Engineer: The target is an SRPBCC family protein from Pseudomonadota: MTKPAIFVTIVNHLAADIAAEPDAVWADIIDTFAEARQWQADGYVIERIDEPAAVLSGYRMQLEQDGDAADRRIVHITERDDTERRLSLFVEFLSVPNDVLVYATYHAREAPGGVHYTIDCHTRMGIEPPAEGSRTAVATAIDGLKSHFEAHLTGYLERVKARLEPA

The starting design is a 78-residue minibinder: MREIELDDGYVAFVIKRTSGNTGLLIFLFPPKNSPDKLSFPPVFYVPVSKDDIDNEEVIRKAVEKAKRRFKRARRRRR

Backbone model:
């Protein structure tokens, strides 16, 4: 009855042109994903991880409600290049260990008029092997989830523009 | 695996898990213009029994609980 899990990876590539100084966009990326200040403003409790074996640094994040923790993650900074203005993360979701993993890279490239900001995000997750006759429905649902991730990241990029571009 | 739209424009993507611990993996997506739309959606896992995993009422209750937990945590930080 129980089947082994298989893994799928949902890949999102997004870009936005932001009319702001490269260092302002970079500071915003660092504030959000490395220093986790934006996560704290969004309701997450952040605990820094100072592990010598970590590549750079990391943090644990979670939503807390009445002593219960939800949406628990460990975020590892796997690349920080201040010259190229590129930051990469590896994220473990502790409620589903080894079932959901995220790799993301945020890159603020200098461009005429400001910054070409790109996000590359890979979300790996376990699913049950499709039952016979359900492969198409599962594939359609995965495409739907990819579209929801894309809309979500687009909304994030719109907020970055609103935050950093002149009115 | 399925999409569930909620009354206030939140969408939940629900993935059933029966290998290992039986439960529902939930990705929660706030409405398009919501201030709750973060850089990555919150992720929840709700244990349910094998007898309940296909029960529509159980699934909706789990999704509503996940949304309530998220929105309550957001209010606490404001």

What is the site like?

Analyst: The binder's strands cover a largely hydrophobic surface that includes target V96, M125, L145, H148 and F149. A binder loop reaches target W39 and F93, while the binder's helix lies by target D42 and L63. All structures and binding effects here are inferred by computation, not observed. Each step mutates the parent, the best design so far, and is carried forward only if it improves on it.

Engineer: What does F29->V + R74->Q do?

Analyst: It is predicted to destabilize the complex greatly. In strand 3, F29 rests against target L145, H148, F149 and H152, whereas valine only grazes H152. In the helix, glutamine gives up R74's salt bridge and hydrogen bond to target D42. Either loss could be responsible.

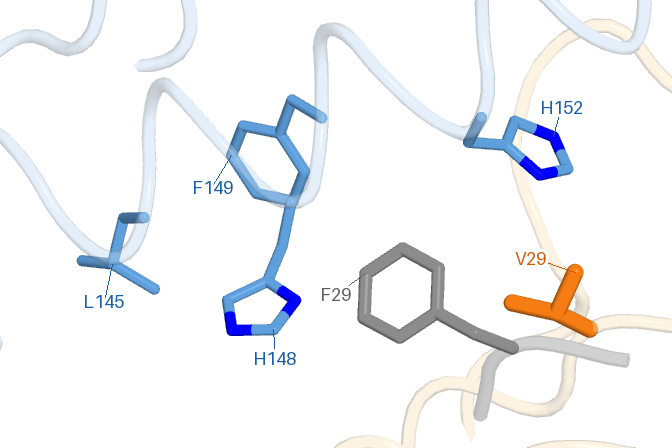
F29->V beside target L145, H148, F149 and H152, with the old side chain gray, the new orange and the target's residues blue. Throughout, dashed lines are the polar contacts of just the one model drawn; a bond that most other predictions lack is treated as absent in the text.

Engineer: And V43->A + F70->I + R74->M?

Analyst: Strong destabilization is predicted. In strand 4, alanine retains the backbone hydrogen bond to target D71 and contact with F93, and helix residue I70 settles against target L63. Methionine cannot form the salt bridge to target D42, a plausible but unisolated cause.

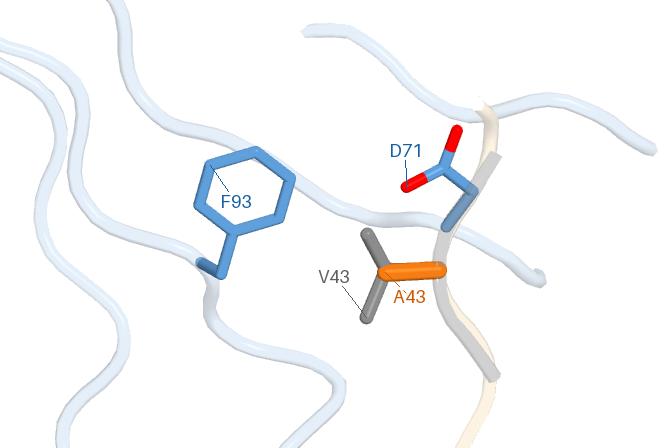
V43->A with target D71 and F93.

Engineer: What about I15->M + R76->D?

Analyst: Predicted stability is about unchanged. Methionine in strand 2 meets target M125 as isoleucine does. The helix loses R76's hydrogen bond to the backbone of target E64, which therefore looks dispensable.

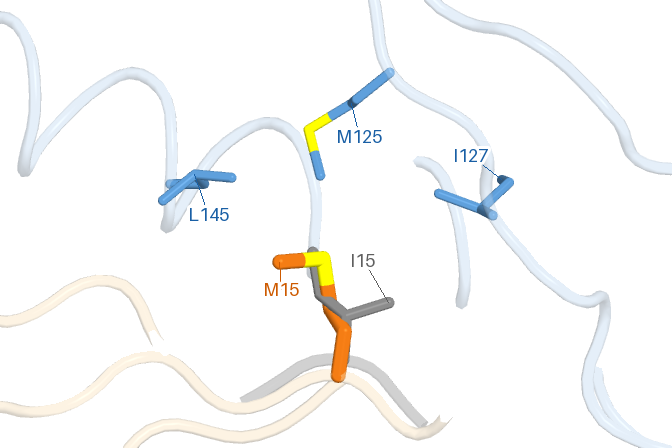
I15->M near target M125, I127 and L145.

Engineer: How does L25->V + P42->G fare?

Analyst: The pair is predicted to stabilize the complex and enters the parent. The shorter valine in strand 3 keeps target V96 but loses V100. Position 42, in strand 4, only brushes the target either way. Elsewhere, binder F40 gains target T123. Glycine may let the strand adjust, though the contacts offer no clear explanation.

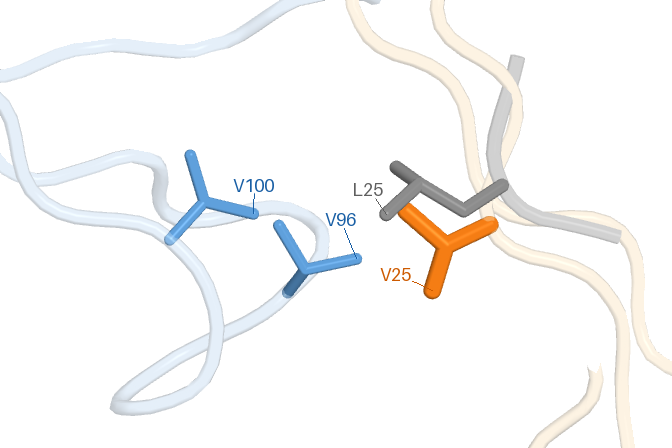
L25->V with target V96 and V100.

Engineer: What comes of F27->E + F44->N?

Analyst: This is predicted to destabilize the complex severely, and the binder cannot be placed reliably. In the parent's strands, F27 lies against target V100, M125 and F149, and F44 against target L63 and A70. Charged or polar replacements probably suit these greasy surfaces poorly.

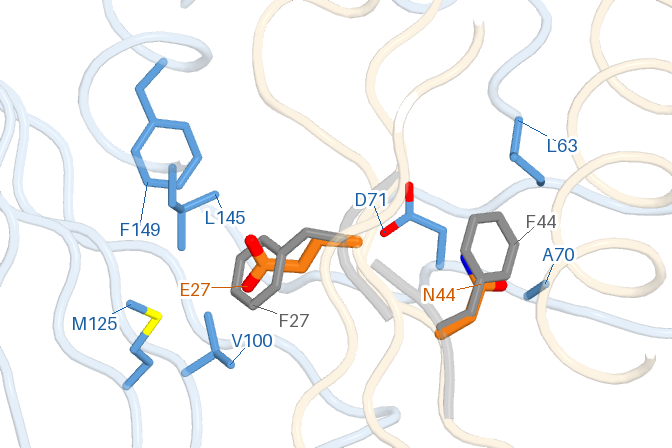
F27->E + F44->N overlaid on the parent's pose, with target L63, A70, V100, M125 and F149.

Engineer: And G20->F + F40->V + Y45->S?

Analyst: A large destabilization is predicted. Loop residue F40 nestles among target F93, V102, T123 and F149, while valine meets target W39 and H152 instead. In strand 4, serine loses most of tyrosine's contact with target S95 and V96. Loop residue F20 finds no lasting partner, so the lost aromatic packing seems uncompensated.

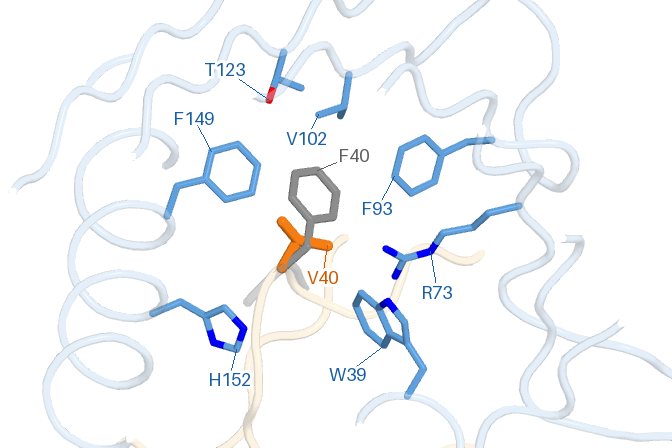
F40->V among target W39, F93, V102, T123 and F149.

Engineer: What does E3->M + F40->L + R72->I do?

Analyst: It leaves predicted stability much the same. Leucine trades F40's partners for target W39 and Y44, suggesting that a sizeable aliphatic group can serve here. Position 3, in strand 1, stays marginal, and the helix loses R72's contact with target Q65.

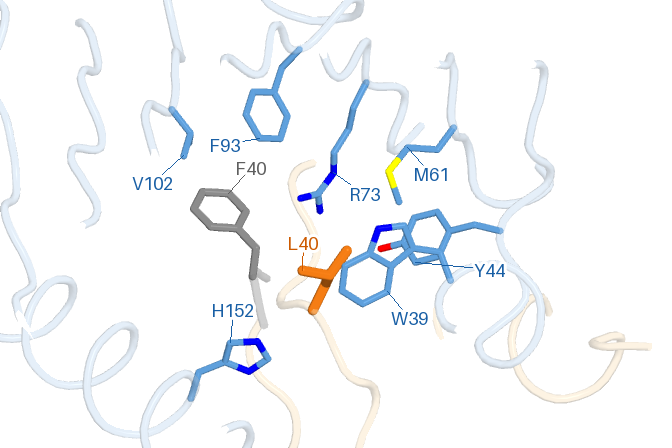
F40->L with target W39, Y44, F93 and V102.

Engineer: How about G42->P + R74->L?

Analyst: That step is predicted to destabilize the complex. The restored proline leans on target D71, but binder F40 loses target T123, and leucine drops R74's hydrogen bond to the backbone of target D42. Strand stiffness and the missing bond may both matter.

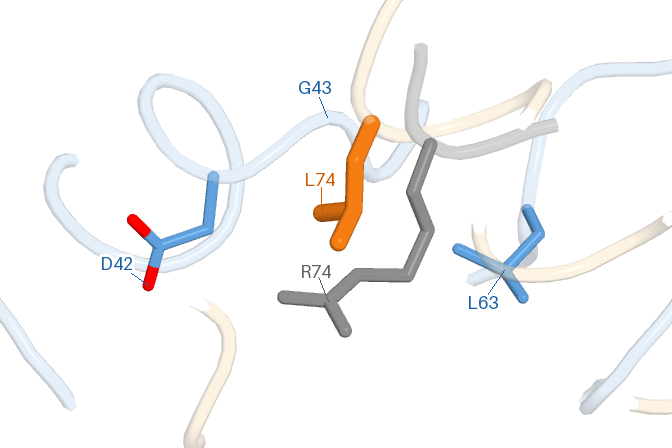
R74->L near target D42, G43 and L63.

Engineer: And F40->D + R69->I?

Analyst: The prediction is severe destabilization, with no dependable binding arrangement. Aspartate would bring a charge into F40's hydrophobic surroundings, which is probably costly. In the helix, isoleucine cannot reproduce R69's salt bridge to target D68 or its hydrogen bond to target A69's backbone.

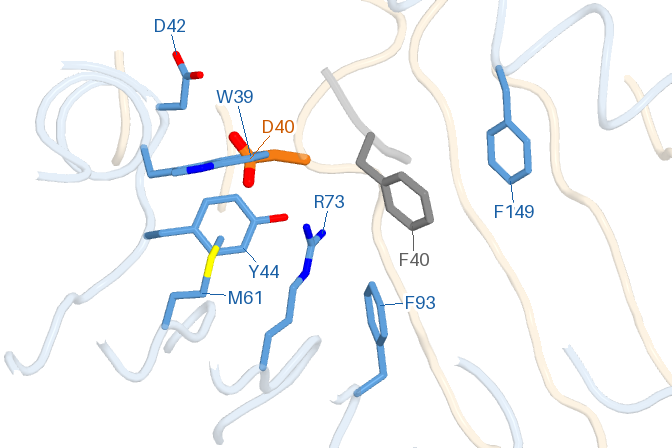
F40->D overlaid on the parent's pose, with target W39, Y44, F93 and F149.

Engineer: What about R17->A + T18->V + N21->P?

Analyst: These loop mutations are predicted to stabilize the complex, and all join the parent. Alanine exchanges a salt bridge to target D99 for packing against P97. Where threonine only skims the surface, V18 fits against target A5, N98 and I127. The backbones of binder V18 and K16 hydrogen-bond to target N98, while P21 makes no lasting contact. A better-seated loop probably explains the shared gain.

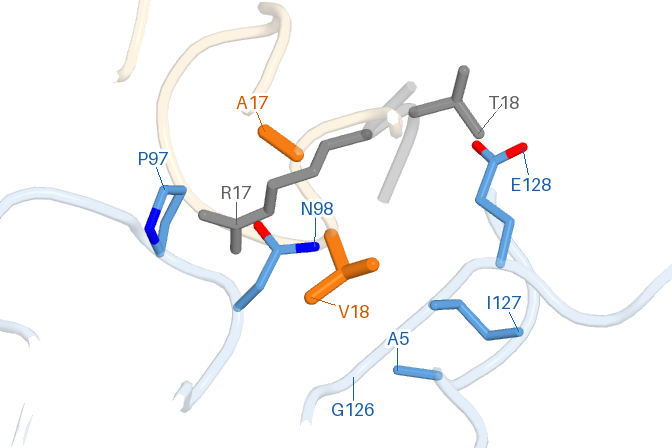
T18->V + R17->A, with the old binder overlaid on the new pose, near target A5, P97, N98 and I127.

Engineer: How does A17->L + K37->A + F70->S fare?

Analyst: Little change in stability is predicted. Leucine adds contact with target N98, but binder V18 loses packing there. Loop position 37 keeps its hydrogen bond to target R159, which uses the binder's backbone. Serine largely lets go of target L63.

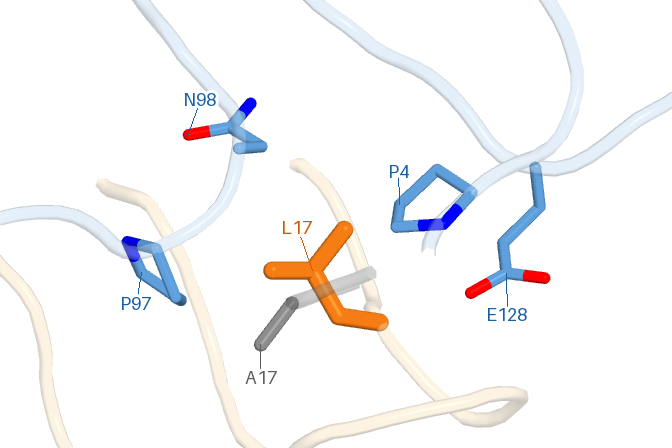
A17->L beside target P97 and N98.

Engineer: And F13->W + L38->E?

Analyst: Together they are predicted to destabilize the complex. In strand 2, the bulkier tryptophan keeps target L145 but loses G144 and H148. Loop residue E38 gains a hydrogen bond to target Y44 but loses leucine's packing against target D42, perhaps because the acids repel.

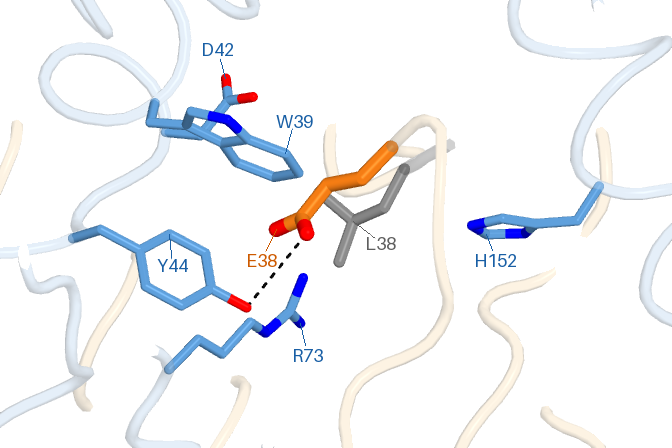
L38->E with target W39, D42, Y44 and H152.

Engineer: What comes of K37->V + S39->P?

Analyst: The complex is predicted to be about as stable as before. Valine adds contact with target H152 and G155, and neighbouring proline adds target W39 while keeping F33 and Y156. The extra loop contacts bring no evident benefit.

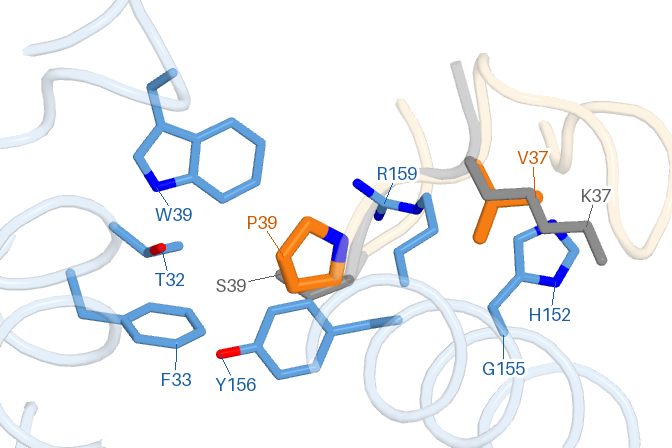
S39->P + K37->V near target F33, W39, H152, G155 and Y156.

Engineer: What does L38->P + F44->V do?

Analyst: It is predicted to destabilize the complex. Proline keeps target W39 but loses D42, while valine leaves target L63 and A70 and scarcely reaches V96. Both side chains may be too small for the surfaces their predecessors cover.

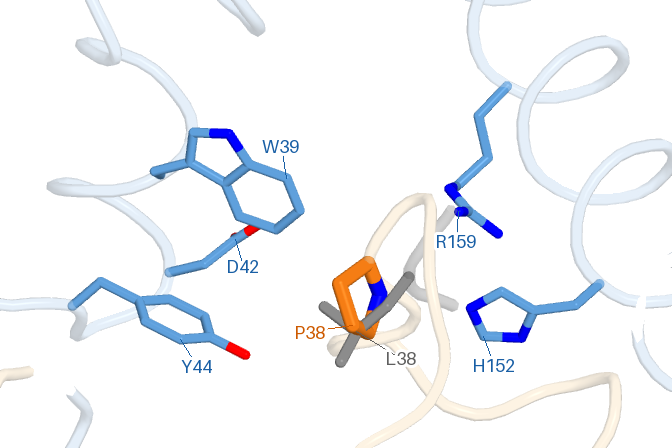
L38->P with target W39, D42 and H152.

Engineer: How about D51->E + R77->N?

Analyst: Predicted stability holds roughly level. Loop position 51 has no consistent partner either way. At the helix end, asparagine adds hydrogen bonds to the backbones of target G43 and E64, possibly just replacing bonds to water.

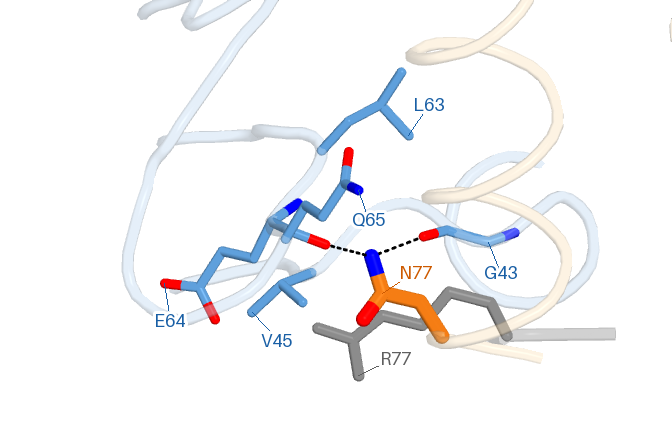
R77->N beside target G43 and E64.

Engineer: And K16->H + F27->M + G42->W?

Analyst: Destabilization is predicted. Histidine in strand 2 replaces the salt bridge to target E128 with a hydrogen bond. Methionine keeps target M125 and gains L145, but loses V100 and F149. Tryptophan reaches target L63 and D71, while binder S39 loses target F33 and Y156, perhaps displaced by the added bulk.

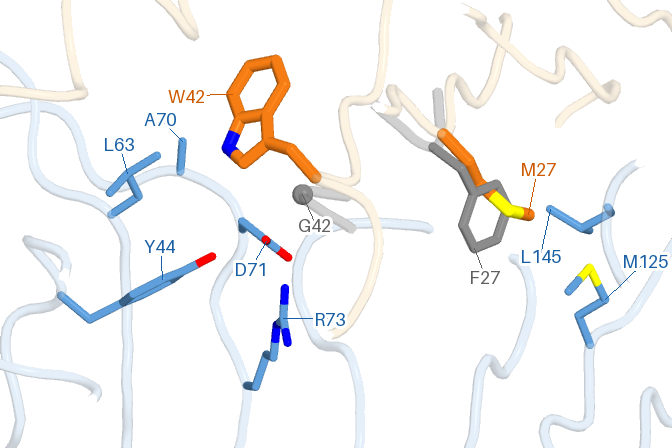
F27->M + G42->W with target L63, D71, M125 and L145.

Engineer: What about F13->H + F27->H + V43->L?

Analyst: This step is predicted to destabilize the complex greatly. Both histidines hydrogen-bond to target H148, abandoning the phenylalanines' contacts with target V100, M125, L145 and F149. Leucine keeps valine's partners, so lost hydrophobic packing at 13 and 27 is the likelier cause.

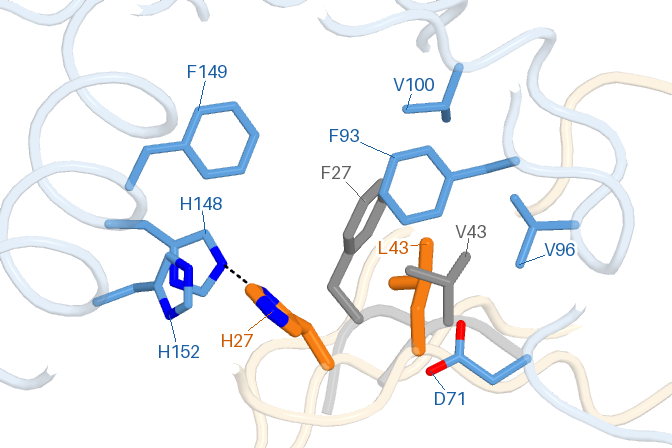
V43->L + F27->H among target D71, F93, V96, V100, H148 and F149.

Engineer: Which design is best overall?

Analyst: The one carrying L25->V + P42->G and R17->A + T18->V + N21->P, predicted to form a more stable complex than the start, with a confidently modelled interface: MREIELDDGYVAFVIKAVSGPTGLVIFLFPPKNSPDKLSFPGVFYVPVSKDDIDNEEVIRKAVEKAKRRFKRARRRRR

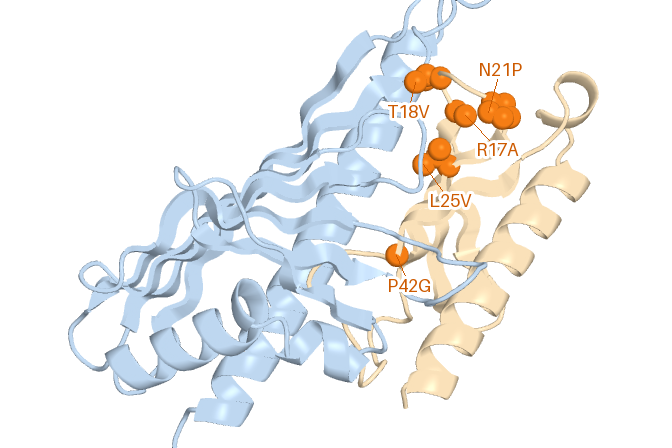
The whole final complex, target pale blue and binder pale orange, with side chains that differ from the start as orange spheres.

Engineer: What does this target want from a binder?

Analyst: The predictions favor a hydrophobic face, with binder F13, F27 and F29 covering the patch around target M125, L145, H148 and F149. They also favor phenylalanine or leucine at 40, supported by binder L38, F44 and Y45. Around that core, they prefer valine at 25 paired with glycine at 42, small nonpolar residues at 17 and 18 near target P97 and N98, and arginine at 74 facing target D42.

They argue against small or polar replacements for the central aromatics, acids at 27, 38 or 40, and removing R74, while binder positions 15, 37, 51, 72, 76 and 77 appear tolerant. Since every step combines mutations, each single-position preference remains an inference.